# Nanobody variants against a bacterial response regulatory domain

A helical leucine lay at the centre of the modelled site on the target, a bacterial response regulatory domain-containing protein. All structures and outcomes described here were computed, and none of the nanobodies was made or assayed.

Target sequence: MSQKILVVDDCRLTREITRDMLDEAGFEVVTAECALSANPLIEASPPPDLILMDVVLPDVSGDRKARRMKSREVSRTIPVVLISTKPRDELRRLARQSGADGFLQKPLSRSLLLEEINRLLSS

Starting nanobody (VHH): EVQLVESGGGLVQPGGSLTLSCAASGFTFSTSIMAWYRQAPGKKRELVAFIFDDGSPKYMDSVKGRFTISRDNAKNSVYLQMNSLRAEDTAVYYCAANIPGRTDESWGQGTLVTVSS

Backbone model:
């Protein structure tokens, strides 16, 4: 069974580029364009195995969404990777404060993306 | 300064063909992912197709099998060959670039394609 990755990003091109990278690696991909439209996907049965969450979203910032997810039983255990163009030190700080499980700087490289996902999915 | 200049739009009959061009400057074209978007009147701008730096094309379902995206790195240009055009393809078509190291997509001014009998 392929593992399911949810990609939350308001930029359609970025979502489709990311989908292409993940599809080639054998993941099932679902996408959302904002934090609110991500909710039914996060709460689905089965839920995503991992979430790639852009920090800059039109409704609620990704780090705040991640913090909210980590406080709720239904979503607390889903790994969240924050994605942003912000400086690496700032992004690391946002991940710590939100409880996110990792972070990646934009633009995403295929190798770094897959390395981080595989790190978090291997248990 | 990033510049993207679309051309090749026009009036075409249903079932017809048209080729759009986009000339790019002000960034490293050969390492960028290039895309075409379109926006119909009163509608949200939508992705149509994109092409990786190595020339691998990807298409949204609405145009798959009818449109072909290509690039010429020597000319810093990206193209959209549109075949079997339908009334619903009527839109302003925009060239866009996803440039390494940048957050925002850069956009052109657009070129109008009208599919009408």
């Amino acid at each position: 069974m392929s593992q399911k990755i949810l990609v939350v990003d308001d930029c359609r091109l970025t979502r489709e580029i990311t989908r292409d990278m993940l599809d080639e690696a054998g993941f099932e991909v679902v996408t959302a364009e904002c934090a609110l439209s991500a909710n039914p996907l996060i709460e689905a049965s089965p839920p995503p195995d991992l979430i790639l969450m852009d920090v800059v979203l039109p409704d609620v910032s990704g780090d705040r969404k991640a913090r909210r997810m980590k406080s709720r039983e239904v979503s607390r255990t889903i790994p969240v990777v924050l994605i942003s163009t912000k400086p690496r030190d700032e992004l690391r700080r946002l991940a710590r404060q939100s409880g996110a499980d990792g972070f990646l700087q934009k633009p995403l490289s295929r190798s770094l993306l897959l390395e981080e996902i595989n790190r978090l999915l291997s248990s | 300064e990033v510049q993207l200049v679309e051309s090749g739009g026009g009036l075409v009959q249903p079932g017809g063909s048209l080729t759009l061009s986009c000339a790019a400057s002000g960034f490293t074209f050969s390492t960028s992912i290039m895309a075409w978007y379109r926006q119909a009147p009163g509608k949200k701008r939508e992705l149509v197709a994109f092409i990786f730096d190595d020339g691998s094309p990807k298409y949204m379902d609405s145009v798959k099998g009818r449109f072909t995206i290509s690039r010429d790195n020597a000319k810093n240009s990206v193209y959209l060959q549109m075949n079997s055009l339908r009334a619903e393809d009527t839109a302003v078509y925009y060239c866009a670039a996803n440039i390494p190291g940048r957050t925002d997509e850069s956009w052109g001014q657009g070129t109008l394609v009208t599919v009408s009998s």

Residues were numbered sequentially along each chain, without an antibody scheme. That leucine, target L13, initially met binder A35, L47, F50 and E105. Along the same helix, target E16 touched binder L47, F50 and M60, target I17 touched binder I33 and F50, and target D20 touched binder F52 and K58. Each step mutated the template, meaning the best nanobody so far, which changed only where stated.

## The helix face and surrounding CDRs

In step 1, F50S+E105Y scored far below the template. Binder F50 in CDR2 had spanned target L13, E16 and I17, while binder E105 in CDR3 had rested against target L13. The variant had no reliable pose. Serine would cover little of the surface under the phenyl ring, although the two mutations were not separated.

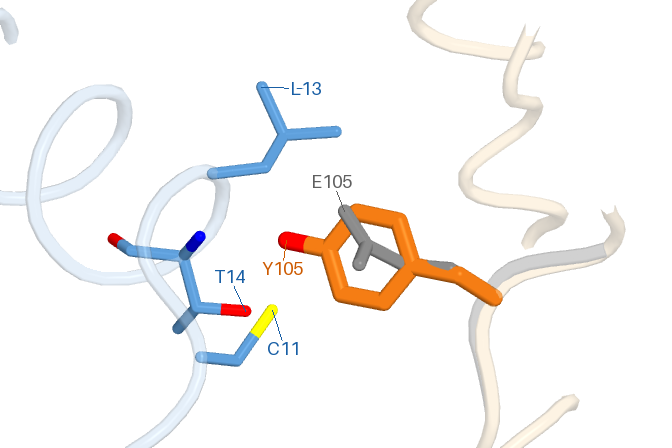
E105Y is overlaid on the template's pose, with the old side chain in gray, the new one in orange and target C11, L13 and T14 in blue. The close-ups each come from a single predicted structure, whose polar contacts are dashed; only those that persist from model to model count as bonds in the text.

Step 2, I33W+N98L, greatly underperformed in silico. Binder I33 in CDR1 had lain against target I17, whereas binder N98 in CDR3 had only grazed target L13, T14 and I17. The new complex was uncertain, and the bulky indole may have crowded the helix.

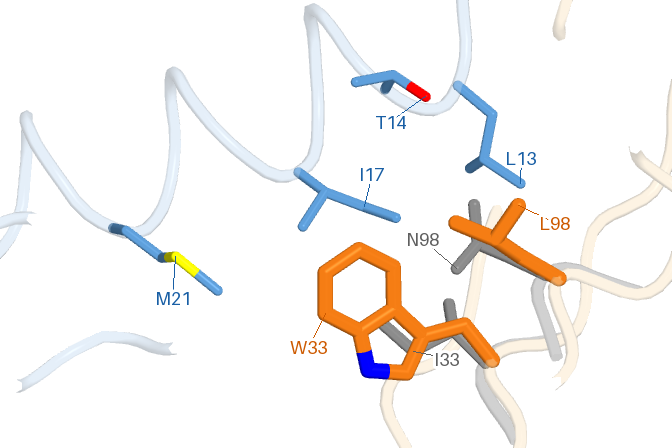
I33W+N98L is laid onto the template's pose beside target L13, T14, I17 and M21.

K58H+N98F, in step 3, was predicted to diminish binding sharply. Binder K58 in CDR2 had formed a salt bridge with target D20, which a shorter, mostly neutral histidine would struggle to keep. Phenylalanine also added bulk where asparagine had skimmed the helix. Neither new side chain could be placed with confidence.

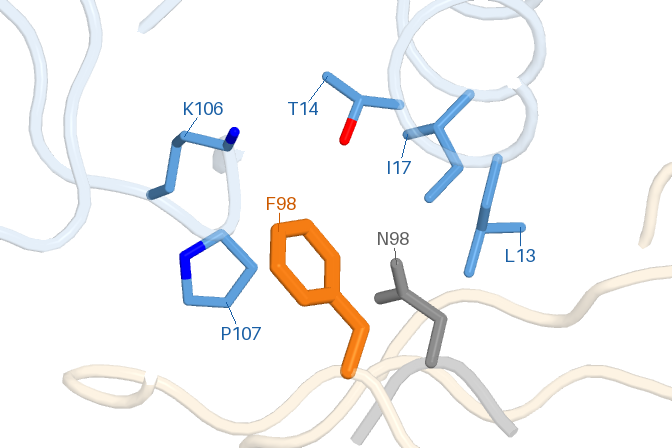
N98F is shown with target L13, T14, I17, K106 and P107.

Step 4, F50G+K58R, was far inferior by the score and gave no dependable pose. Arginine preserved the positive charge that had faced target D20, whereas glycine removed the whole side chain that had covered target L13, E16 and I17. On chemical grounds, the missing ring was the likelier cause.

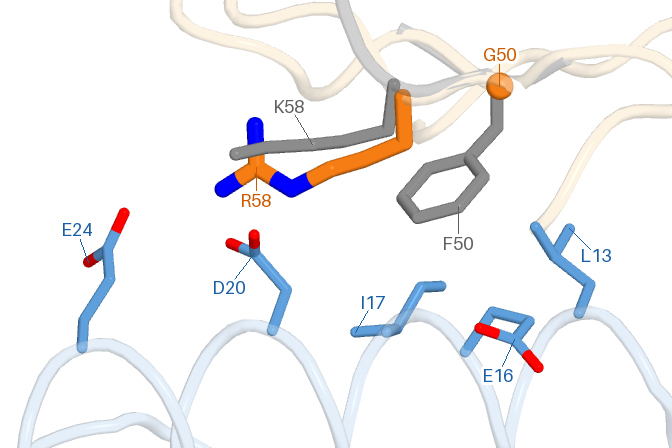
F50G+K58R is superimposed on the template's pose near target L13, E16, I17 and D20.

The step 5 variant, F50H+N98W, was expected to be a much weaker binder. Histidine offered a smaller, more polar ring to target L13 and I17, and tryptophan demanded far more room than asparagine beside the same residues. Either could have disturbed the fit, which remained unresolved.

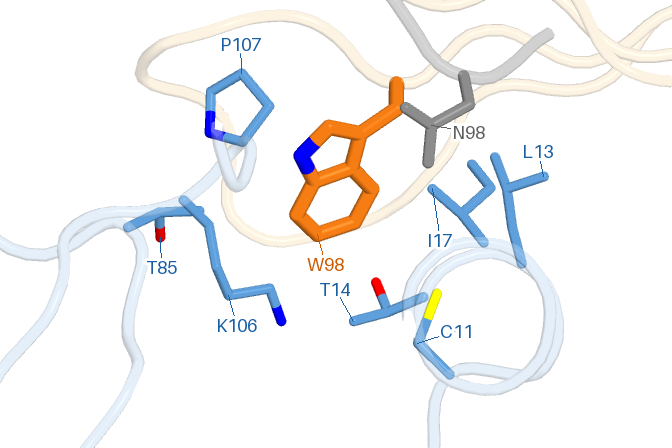
N98W appears among target C11, L13, T14, I17, T85, K106 and P107.

In step 6, I33M+G101E underperformed heavily in silico. A flexible methionine replaced the branched side chain against target I17, and glutamate replaced a CDR3 glycine that had brushed target P107. With no trustworthy pose, poorer packing and a strained loop were both possible explanations.

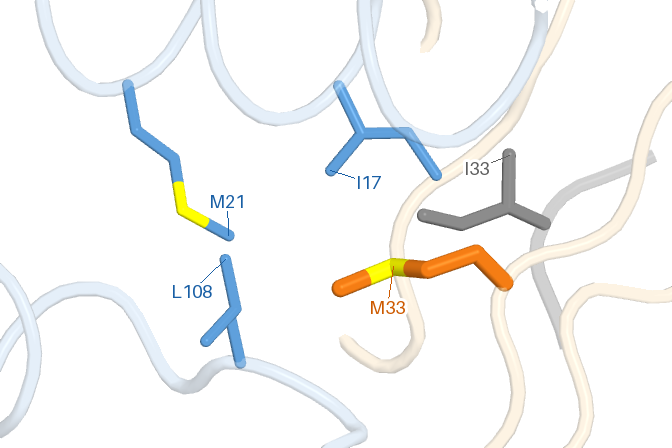
I33M is drawn with target I17, M21 and L108.

Step 7, A35S+E105D, scored below the template, and its binding geometry was uncertain. Both original residues had touched target L13. Serine introduced a hydroxyl at a nonpolar contact and aspartate shortened the acidic side chain by a methylene, so either may have covered the leucine less well.

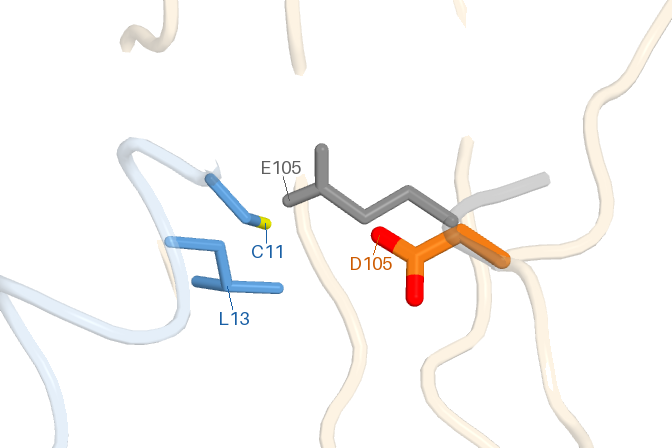
E105D is shown beside target C11 and L13.

F50L+E105F, in step 8, was predicted to diminish binding greatly. Both substitutes were hydrophobic and both positions had contacted target L13, yet no convincing pose emerged. Leucine may have lacked the broad, flat face with which binder F50 also reached target E16 and I17.

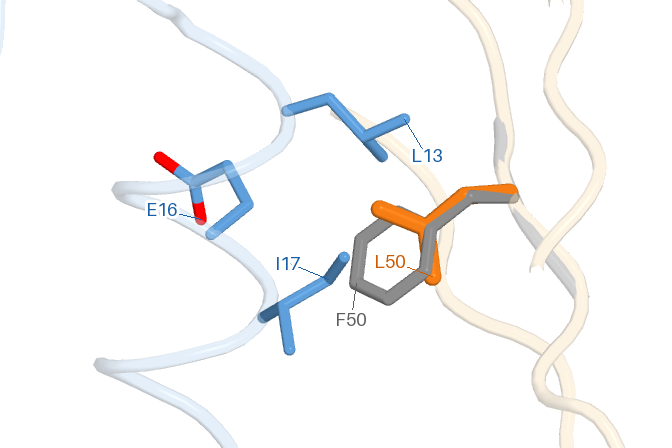
F50L is overlaid on the template's pose with target L13, E16 and I17.

## The CDR3 edge and the CDR2 contacts

Step 9, P100L+E105F, scored about level with the template, which was retained. Binder L100 grazed target P107 just as proline had. Binder F105 kept the contact with target L13 and added target C11, without net benefit. Tolerance of E105F here suggested that F50L had been the main liability in step 8.

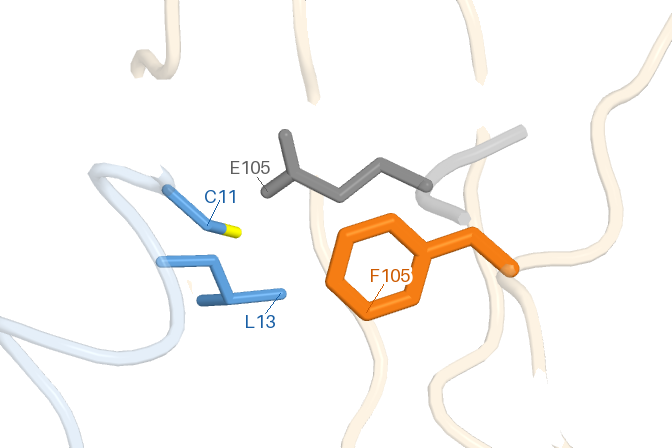
E105F appears next to target C11 and L13.

In step 10, F50Y+P100L was far inferior by the score and could not be positioned reliably. Because P100L had been tolerated in step 9, suspicion fell on the tyrosine. Its only addition was a hydroxyl, which may have lacked room or a hydrogen-bond partner where the ring met target L13, E16 and I17.

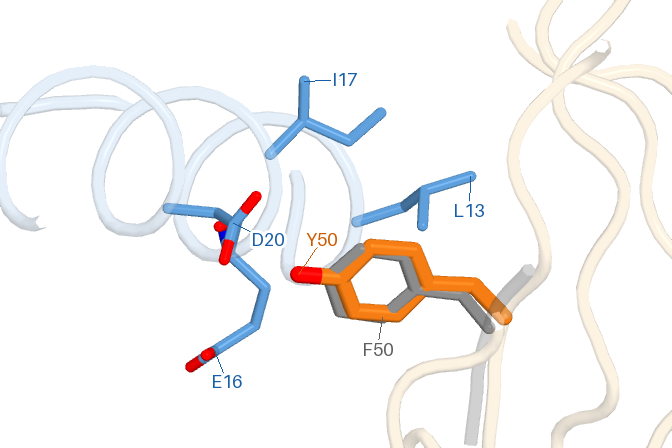
F50Y is drawn against target L13, E16, I17 and D20.

Step 11, I33L+K58H, was expected to yield a much weaker binder. Leucine altered the branching of the side chain that had met target I17, and histidine probably gave up the salt bridge to target D20. The pose was too uncertain to show whether shape or charge mattered more.

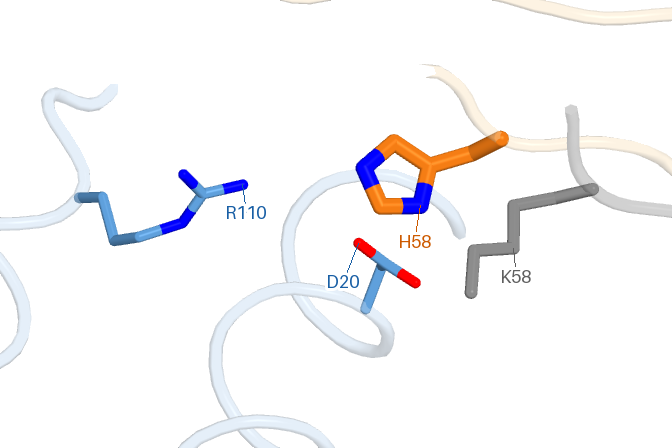
K58H is shown with target D20 and R110.

K58Y+P100E, in step 12, scored far below the template, with no settled pose. Tyrosine could not supply the positive charge that had paired with target D20. Glutamate replaced a proline that had only skimmed target P107 but might have helped to shape CDR3.

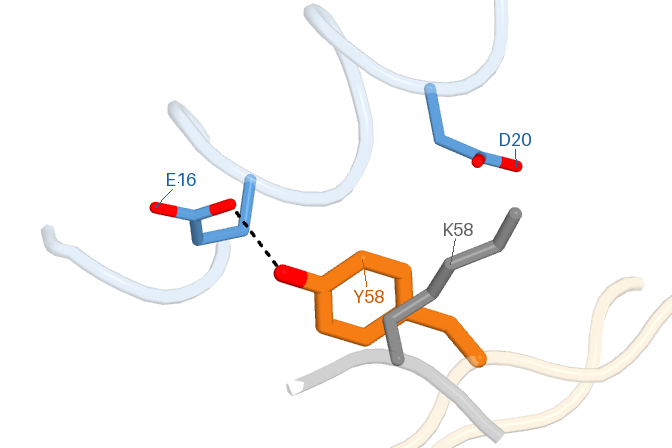
K58Y appears alongside target E16 and D20.

In step 13, F50V+P100Y underperformed by a wide margin in silico. Valine was probably too short to span target L13, E16 and I17, while tyrosine brought a large ring to the marginal contact with target P107. The new contacts could not be assigned.

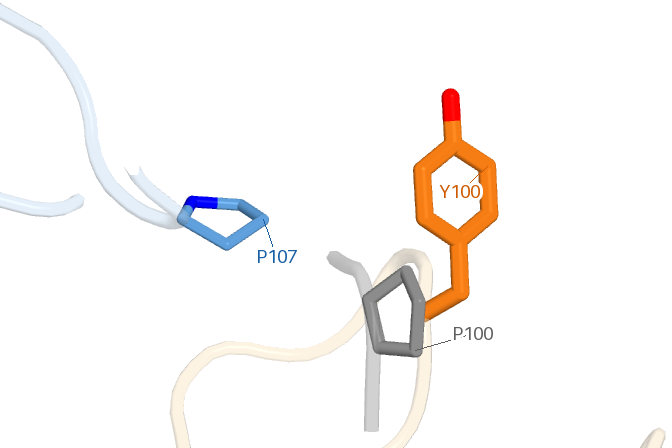
P100Y is laid onto the template's pose near target P107.

Step 14, K58S+N98H, was predicted to diminish binding and left the complex poorly defined. Serine had neither the reach nor the charge that lysine had offered target D20. Histidine, at a position bordering target L13, T14 and I17, either failed to compensate or added a cost of its own.

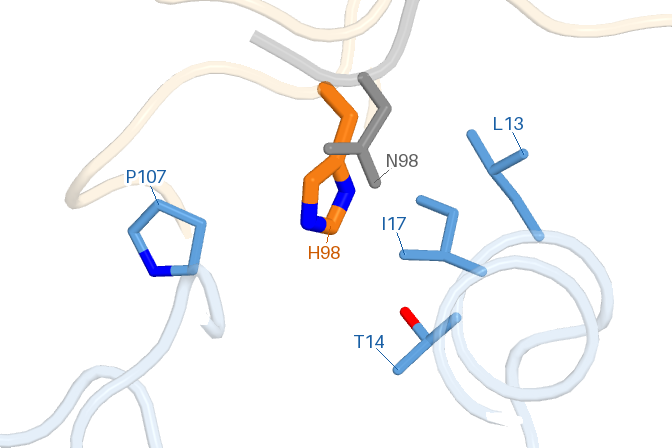
N98H is drawn with target L13, T14, I17 and P107.

## The target's T85 loop and the helix margins

F50N+T103R, in step 15, was greatly inferior by the score. A small polar amide replaced the ring on the target helix, and a long cation replaced the CDR3 threonine that had rested on target T85. No credible pose resulted. The outcome resembled those of the other binder F50 mutations, so it said little about the arginine.

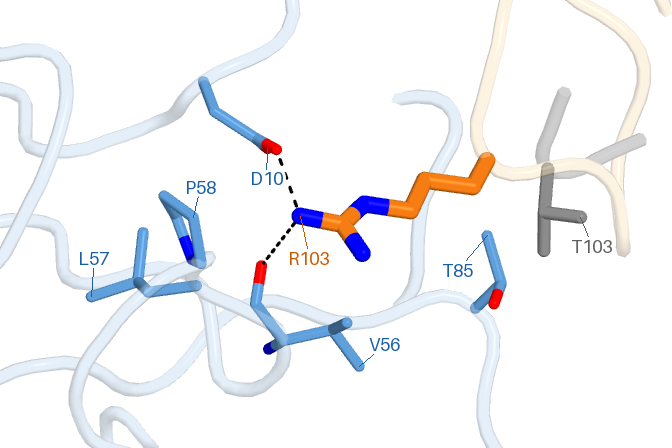
T103R is shown among target D10, V56, L57, P58 and T85.

Step 16, T103D+D104K, outperformed the template in silico and replaced it. Binder D103 kept the packing against target T85 and added a hydrogen bond to it, a role that suits a carboxylate as an acceptor. Binder position 104 had no persistent target contact before or after. The new bond was a plausible contributor, but an indirect effect of the lysine on CDR3 could not be excluded.

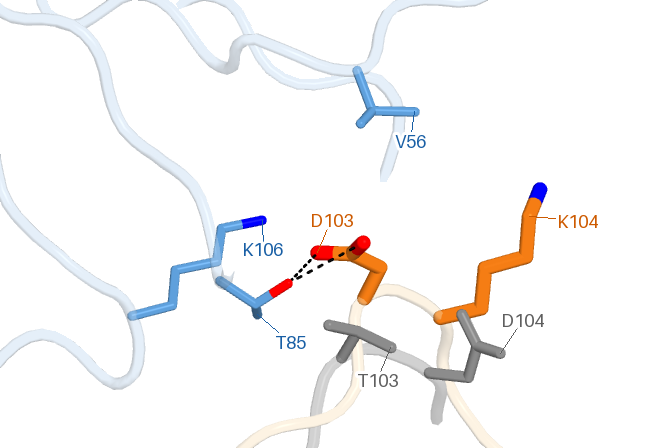
T103D+D104K appears with target V56, T85 and K106.

In step 17, K58R+E105P was predicted to boost binding, and the variant became the template. Binder R58 kept the packing and salt bridge with target D20, although it approached the like charge of target R110. Binder E105 had by then touched target C11 and L13, and proline retained only the cysteine contact. Elsewhere, binder D103 lost its hold on target T85 and neared the acidic target D54. These contacts did not explain the gain, but tolerance of arginine pointed further to F50G as the problem in step 4.

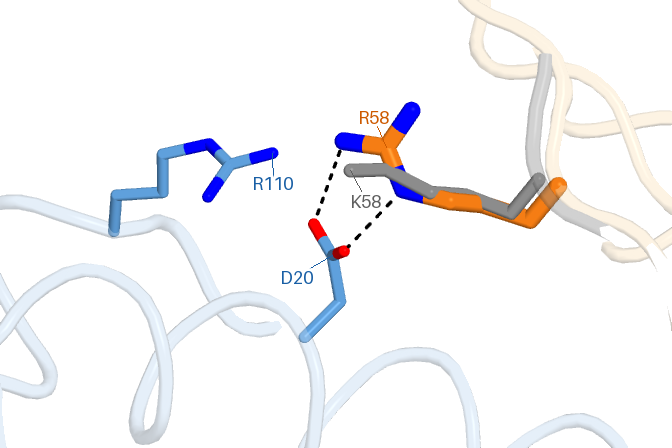
K58R is drawn with target D20 and R110.

Step 18, N98L+P105E, scored above the template and was carried forward. Binder N98, which lay against target I17 in that template, gave way to a leucine against target L13. The restored binder E105 again touched both target C11 and L13, while binder P100 lost its packing with target P107. Fuller enclosure of the target leucine may have accounted for the gain, though neither mutation was isolated. The result also implicated I33W more than N98L in step 2.

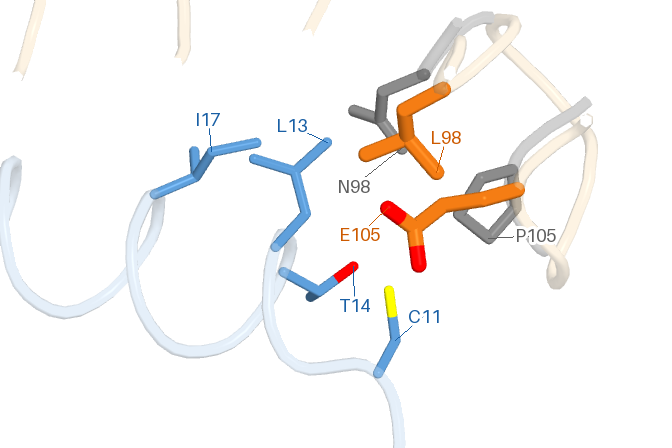
N98L+P105E is shown beside target C11, L13, T14 and I17.

The step 19 variant, F52N+D103Y, was expected to be a far weaker binder. In the template, binder F52 had covered target I17 and D20, and binder D103 had regained its hydrogen bond and packing with target T85. The mutations removed an aromatic face from one contact and a compact acceptor from the other. Either loss could have mattered, and the variant's pose was unreliable.

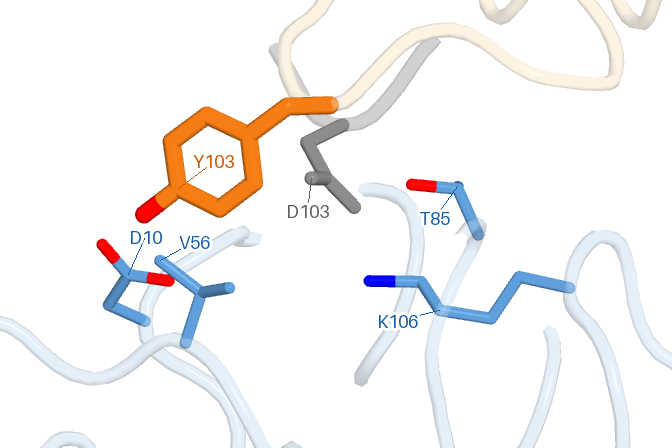
D103Y appears with target D10, V56, T85 and K106.

## The assembled interface

The best design came from step 18. It carried K58R+N98L+T103D+D104K, scored far above the starting nanobody and had a confidently predicted interface.

Final nanobody: EVQLVESGGGLVQPGGSLTLSCAASGFTFSTSIMAWYRQAPGKKRELVAFIFDDGSPRYMDSVKGRFTISRDNAKNSVYLQMNSLRAEDTAVYYCAALIPGRDKESWGQGTLVTVSS

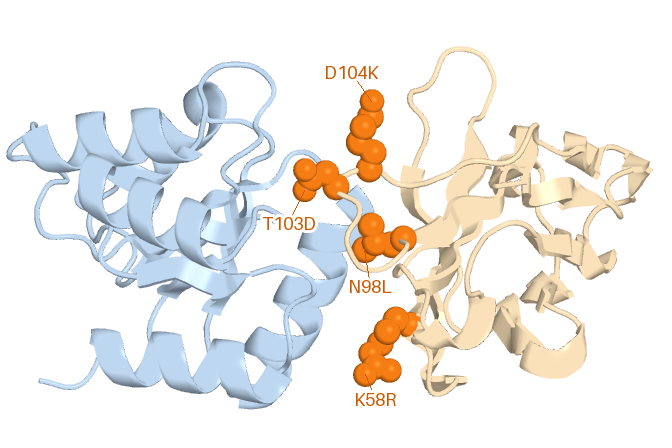
The whole final complex is shown with the target in pale blue, the binder in pale orange and the side chains that differ from the start as orange spheres.

The predictions favored close, largely nonpolar coverage of the target helix. Target L13 was enclosed by binder A35, L47, F50, L98 and E105, and its backbone formed a hydrogen bond with binder Y37 in the framework. Binder I33, F50 and F52 covered target I17, while binder L47, F50 and M60 lay against target E16. Phenylalanine at binder position 50 was the clearest preference: every variant that replaced it fared far worse, even with leucine or tyrosine, although each also carried a second mutation.

Around this core, the predictions favored a long cation at binder position 58 to pair with target D20, a leucine at binder position 98, and an aspartate at binder position 103 to bond with target T85, the last tested only alongside binder K104. Binder position 105 was more permissive, accepting glutamate, phenylalanine or proline in suitable combinations. With the caution that paired mutations require, the binder changes to avoid were loss of the ring at 50 or 52, loss of the charge at 58, replacement of I33, a polar residue at 35, and aromatic or very large side chains at 98 or 103.